Engineer: A tryptophan sits at the heart of this site, on a helix with nonpolar residues to one side and arginines to the other. The target is a polyketide cyclase, and the design is a 66-residue minibinder.

Target: MPQIAHFDLVSHWRLDAPVARVWRAITETEHWPRWWPGVVGVTRLNHGDESGVGRVQQITFRTGLGYRLHLVLEVTEVRREERLRAKAAGTLAGEGIWLMKQAAPDAGGHTDVTFVWRVTLPPGVLRWLAPVLGPVFRWNHRRVMRAGRMGLIQYLALMGG

Starting binder: MSPEEMKEKRAQALLMFPIYAQVLKDEAEAGDDDDEDLKADMKEFREILEKFFEKNRDFIYDVLFN

A model of the two together, with the target as the first chain:
């Protein structure tokens, strides 16, 4: 039986910006290529309802190995400025969960973001790397998230904070 | 080692070497404000790649010089 790899990866970003600006940058996925290195493009396939639930978009990433990953994301939960959950399909399957909370002004007023990436890879993906598939996938995910954090920090600074 | 096995090992070495170089660069650029899980995953992957290159040291030497 082919083995399915499962990953549960969590990233933490601390951003010196109000949660409203962070929320907008993360939810406006068509603008991700402007600040997120490695995001090649975003195509909206469905707008969803008034809350944003049911919104479907395809996001194309360029990996650290040079290959492209095509993901279809469907928004399944929206709590404004607190939580965005999306189901993922395409090269991989699972879900992504954005969580955010703004610190009180006397604690700095920064926004803490947590991204949970809970996905599976089908057998045969990157078969040339089979003995190290798990570490390669984790390494690439960490590169993507680090680049996103750094890009978003710069993007928010240029937009006035 | 058969000719097919040598060809496969050569392809693996050529694929893994640029990846190793990138992992070393990523790890060198990581700082105190980077996620601890990021640093741990980089270290783990670096160590796996180093074991691959150590096990294949003589073969990799041949690839580089022949």

Analyst: That is the target's W139. The structures and binding outcomes here are all predictions, with no measurements behind them. Each step makes one mutation in the template, meaning the best design so far.

Engineer: Which way does binding move with E44I, in the binder's second helix?

Analyst: It is predicted to deteriorate. E44 forms a salt bridge with the target's R138, and with isoleucine the binder cannot be placed reliably. A branched, nonpolar side chain may suit this spot poorly, but the lost bridge need not be the cause.

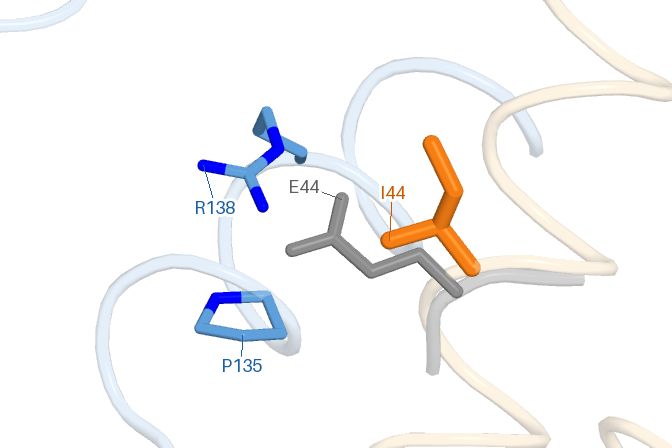
E44I beside target P135 and R138, with the old side chain gray, the new one orange and target residues blue. Each close-up shows one of several predicted models, with close polar atoms joined by dashes; the text goes by what most predictions agree on, which may be fewer bonds.

Engineer: M16L, in the first helix: good idea or bad?

Analyst: Neither, really; predicted binding holds steady. Methionine rests against the target's L129, while leucine only grazes L129 and V132. Close packing here seems dispensable, and the template keeps M16.

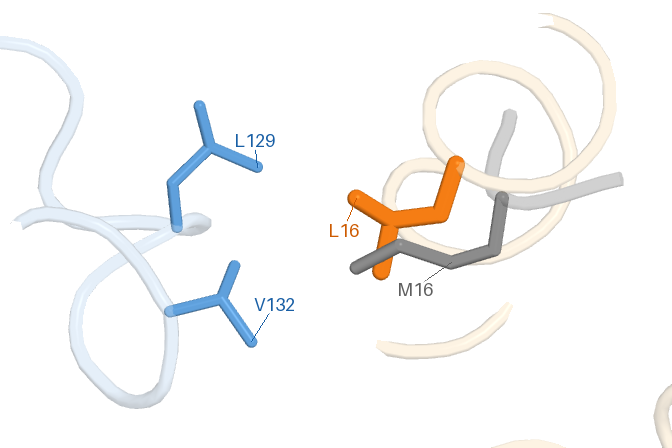
M16L with target L129 and V132.

Engineer: What consequence does Q22W have?

Analyst: Modelled binding becomes weaker. Q22, in the first helix, lies against the target's W139, and the variant has no dependable bound arrangement. There may be too little room for another large ring.

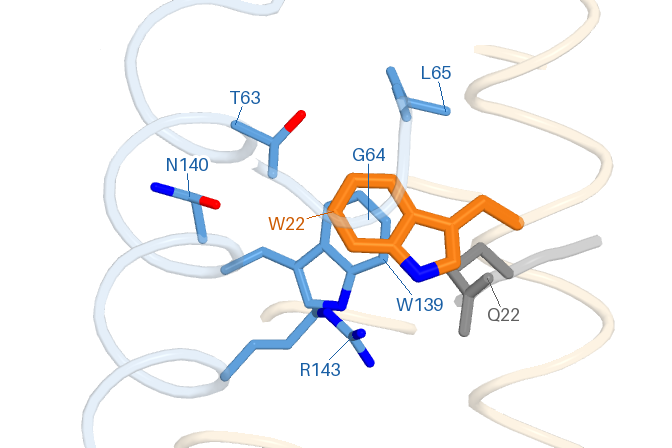
Q22W with nearby target residues, including L65, W139 and R143.

Engineer: Would D26E make the binder better?

Analyst: Probably, yes, by the predictions. This first-helix aspartate hydrogen-bonds to the target's W139 and forms a salt bridge with R143. Glutamate keeps the bridge and packs against both residues, though the hydrogen bond is absent in this model. Its extra carbon plausibly offers a better reach.

Elsewhere, binder M16 and D37 gain contacts with target P131 and R142, while binder I19 and E29 lose theirs with W139 and R146. D26E enters the template.

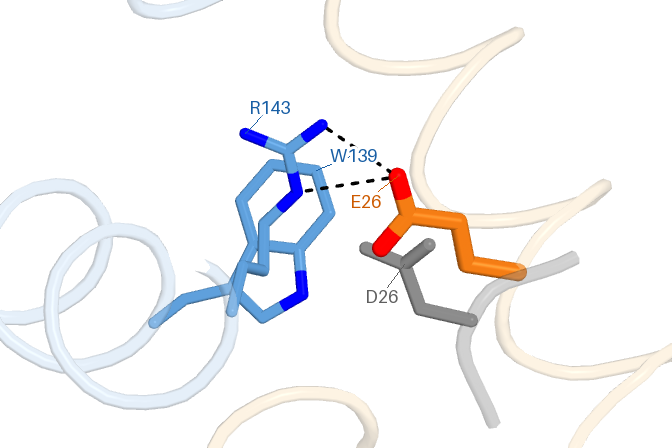
D26E with target W139 and R143.

Engineer: In which direction does E26F take binding?

Analyst: Sharply downward, in the prediction. Phenylalanine cannot replace the salt bridge to the target's R143, and no trustworthy complex emerges. That suggests the negative charge matters here.

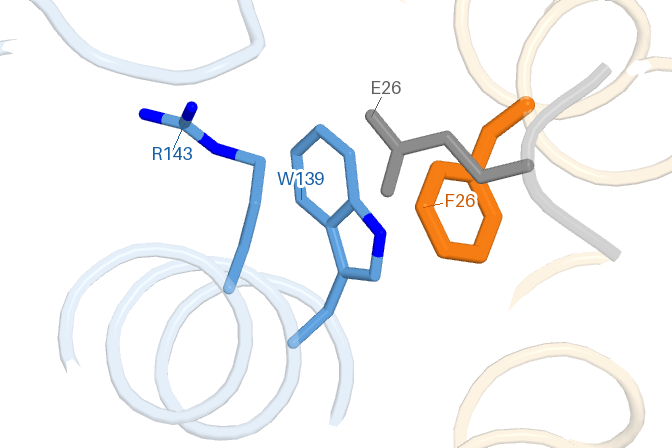
E26F with target W139 and R143.

Engineer: Is L49Q a good idea or a bad one?

Analyst: A bad one; expected binding drops a long way. L49, in the second helix, only brushes the target's V132, and the variant's placement is uncertain, so the contacts don't explain so large a loss. The leucine may support the binder's own hydrophobic core.

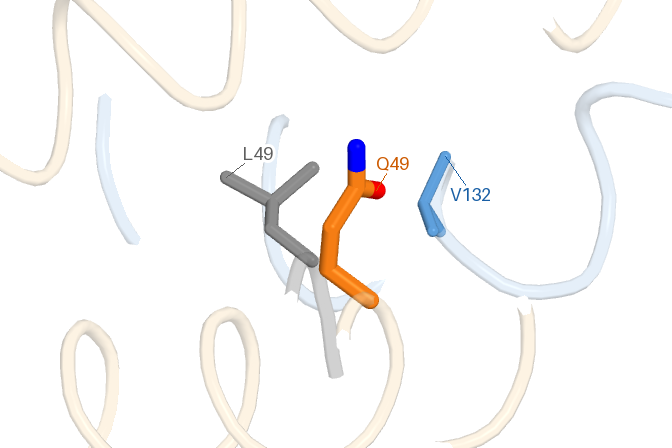
L49Q with target V132.

Engineer: What does F45A do to binding?

Analyst: Predicted binding becomes much stronger. F45, in the second helix, presses on the target's V132, P135, V136 and W139, and alanine still reaches all but V132. New contacts also form between binder I19 and target V136, binder Q22 and target L65, and binder D41 and target W139. The ring may have been holding the surfaces apart. The template now carries F45A too.

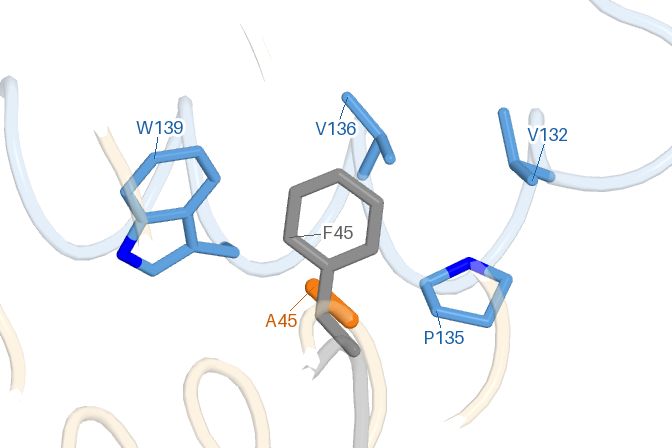
F45A with target V132, P135, V136 and W139.

Engineer: Would E8K improve the binder?

Analyst: Probably not; computed binding looks unchanged. E8, early in the first helix, has a salt bridge with the target's R127, whereas lysine leans on W128. Binder I19 gains a contact with target L65, and binder F52 loses one with P131. These exchanges may cancel out, and E8 stays.

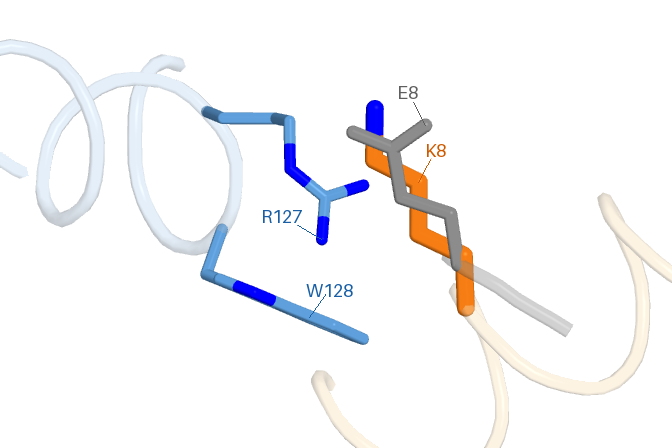
E8K with target R127 and W128.

Engineer: Which way does binding go with I48A?

Analyst: It is predicted to improve. Alanine touches the same target residues as isoleucine, V132 and P135, one helical turn from the binder's A45. Binder K9 now meets target L126 and W128, and binder Q12 hydrogen-bonds to W128. In exchange, the binder loses the E8 salt bridge and M16's contacts with target P131 and V132. A smaller side chain seems to let the helices settle differently. I48A joins the template.

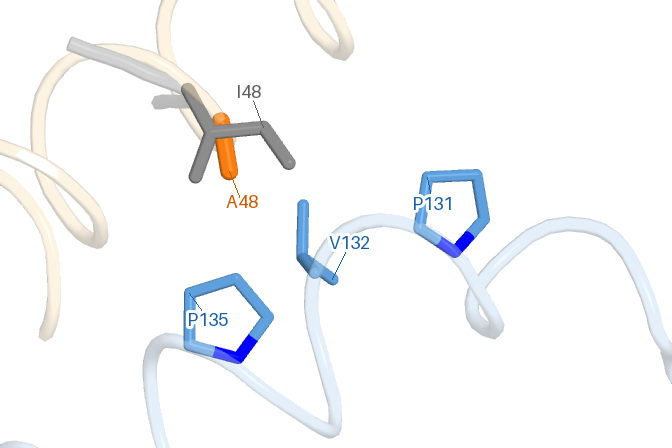
I48A with target P131, V132 and P135.

Engineer: And A13D, good idea or bad?

Analyst: Bad; predicted affinity drops. A13, in the first helix, sits against the target's W128, while aspartate scarcely reaches W128 or L129. The binder's Q12 hydrogen bond goes, along with some packing, although its E5 and E8 gain salt bridges to target R127. A charge is probably unwelcome beside this nonpolar patch.

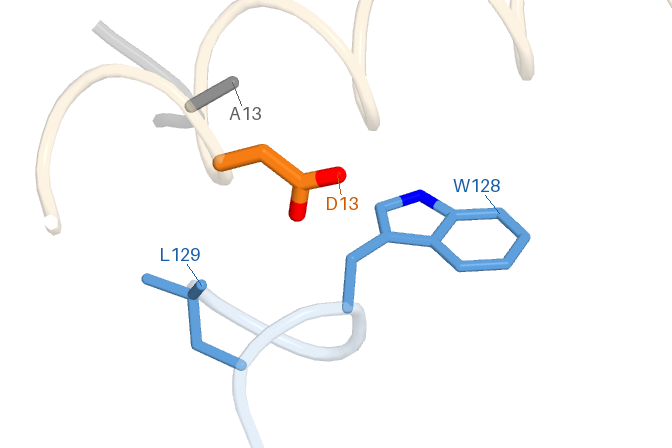
A13D with target W128 and L129.

Engineer: What follows from P18M?

Analyst: Binding becomes weaker in the prediction. The first-helix proline only skims the target's L65, and methionine packs against both L65 and Y67. However, binder K9, A13 and L15 lose their respective contacts with target L126, W128 and G66. Replacing proline may reshape the helix, gaining local contact at the expense of the wider fit.

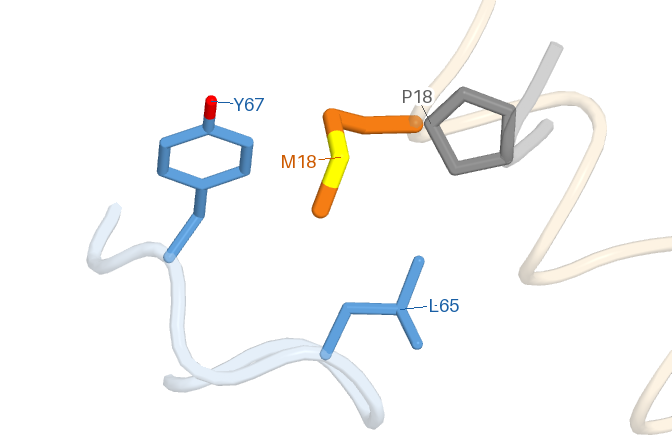
P18M with target L65 and Y67.

Engineer: Would E44A give a better binder?

Analyst: Probably not; modelled binding looks the same. In this template, E44 touches the target's P135 and pairs with R138, while alanine keeps only a faint touch on P135. The salt bridge therefore seems expendable, and the earlier loss with E44I may reflect isoleucine itself or the different template. E44 remains.

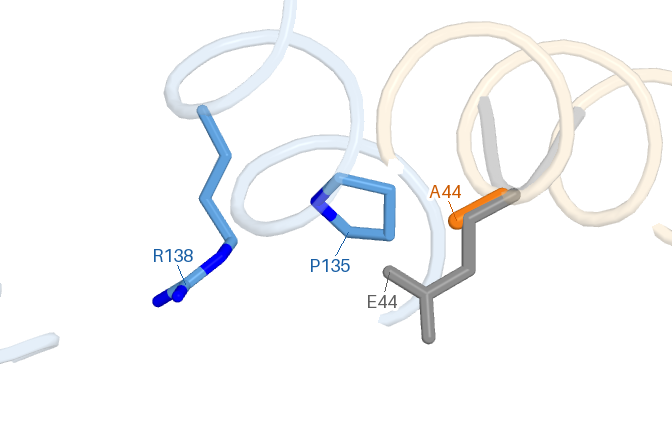
E44A with target P135 and R138.

Engineer: Does F59Y shift binding in either direction?

Analyst: No shift is predicted. Either ring, late in the second helix, lies against the target's W128, though binder K9 loses touch with target L126. The added hydroxyl appears to offer nothing, so the template keeps F59.

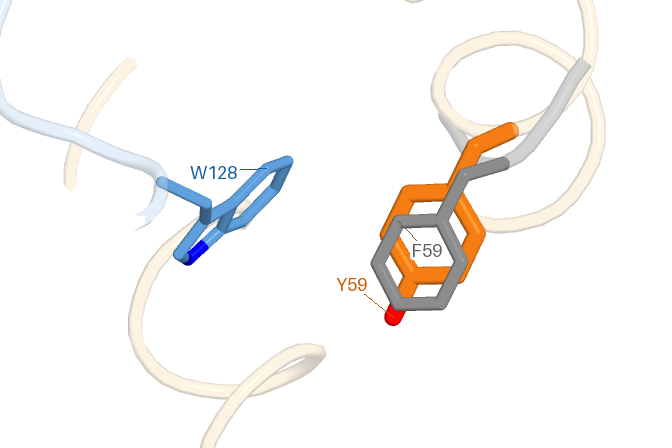
F59Y with target W128.

Engineer: Is D37H a good or a bad idea?

Analyst: Neither; expected affinity holds steady. Both side chains rest on the target's R142 from the start of the second helix. D37 makes no salt bridge there, which may be why its charge can be spared. The template is unchanged.

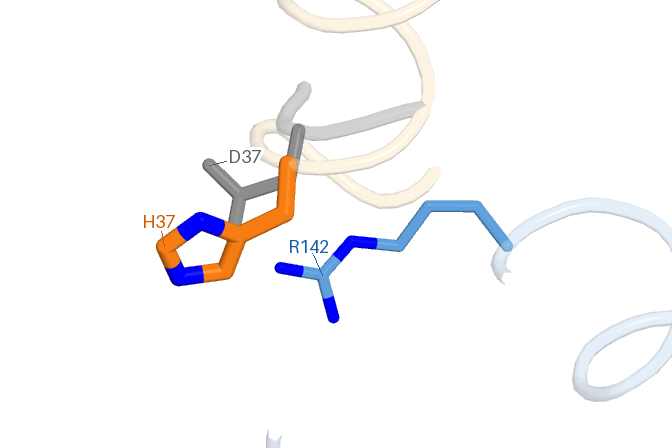
D37H with target R142.

Engineer: What effect does I19V have?

Analyst: Essentially none on predicted binding. I19, in the first helix, spans the target's L65 and V136. The shorter valine keeps only V136, and binder K9 again leaves target L126. Either branched, nonpolar residue seems adequate, and I19 stays.

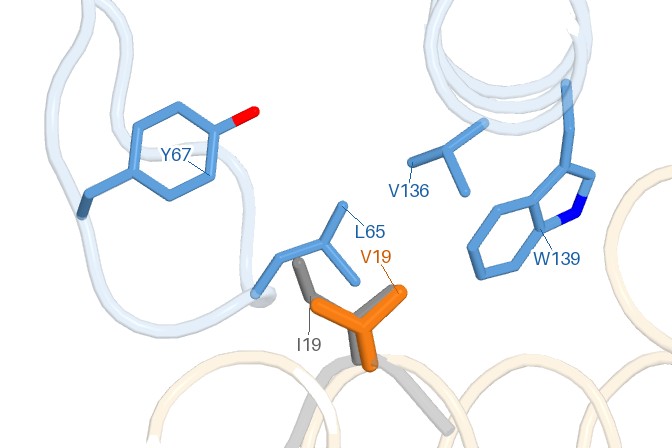
I19V with target L65, Y67, V136 and W139.

Engineer: Would L49K make the binder better?

Analyst: Probably not; the prediction looks far worse. L49 now nestles against the target's V132 and V136, and with lysine there is no reliable docked structure. As with glutamine, a polar side chain probably disrupts hydrophobic packing, whether inside the binder or at the interface.

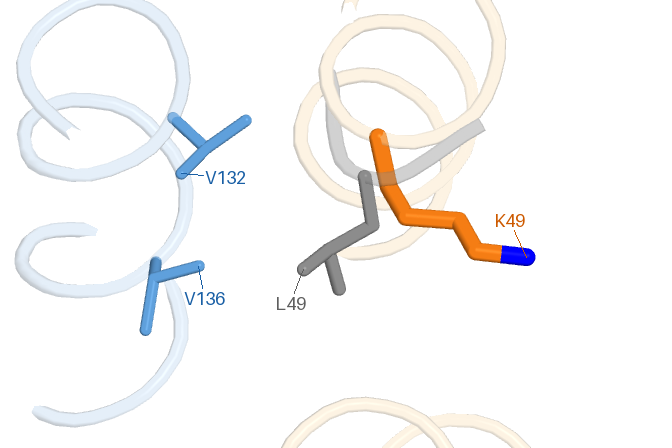
L49K with target V132 and V136.

Engineer: Which way does E26W move binding?

Analyst: It is predicted to deteriorate greatly. In the current template, E26 both hydrogen-bonds to the target's W139 and forms a salt bridge with R143. Tryptophan touches both residues but makes neither bond. Binder Q12 also loses its hydrogen bond to target W128, though binder D33 gains a salt bridge with R146. Together with E26F, this suggests that aromatic bulk cannot stand in for the acid.

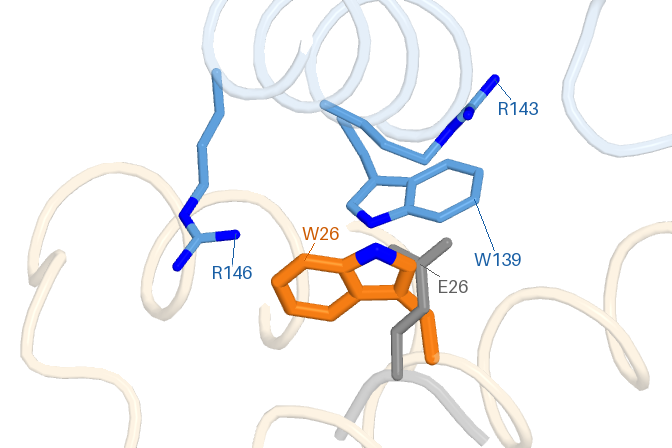
E26W with target W139, R143 and R146.

Engineer: Which design comes out best overall?

Analyst: The one carrying D26E, F45A and I48A. It is predicted to bind far better than the start, and its interface is modelled with confidence.

Final binder: MSPEEMKEKRAQALLMFPIYAQVLKEEAEAGDDDDEDLKADMKEAREALEKFFEKNRDFIYDVLFN

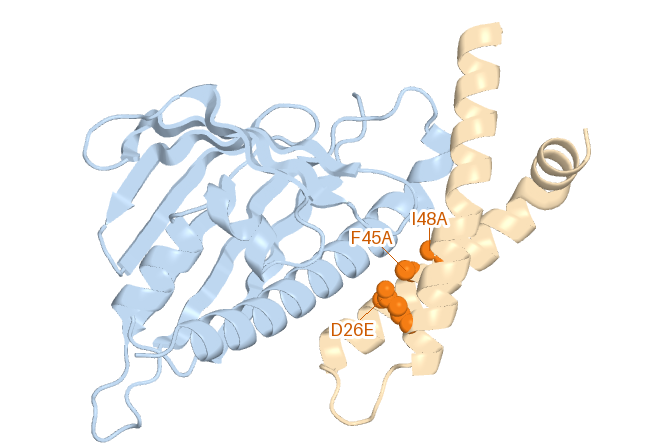
The whole final complex, with the target pale blue, the binder pale orange and the side chains changed by D26E, F45A and I48A as orange spheres.

Engineer: So what does this target want from a binder?

Analyst: The predictions favor glutamate at binder position 26, against the target's W139 and R143. They favor small alanines at 45 and 48, facing the target helix around P135, and a hydrophobic leucine at 49.

Around those positions, binder Q22, V23 and M42 help enclose target W139, while binder Q12, A13, F52 and F59 meet target W128. Binder D34 and D41 pair with target R146 and R142, though no mutation tests those bridges.

Binder positions 8, 16, 19, 37 and 59 tolerate the replacements tried, and 44 accepts alanine but fares worse with isoleucine. The predictions argue against aromatic rings at 26 and 45, tryptophan at 22, aspartate at 13, methionine in place of proline at 18, and polar or charged side chains at 49.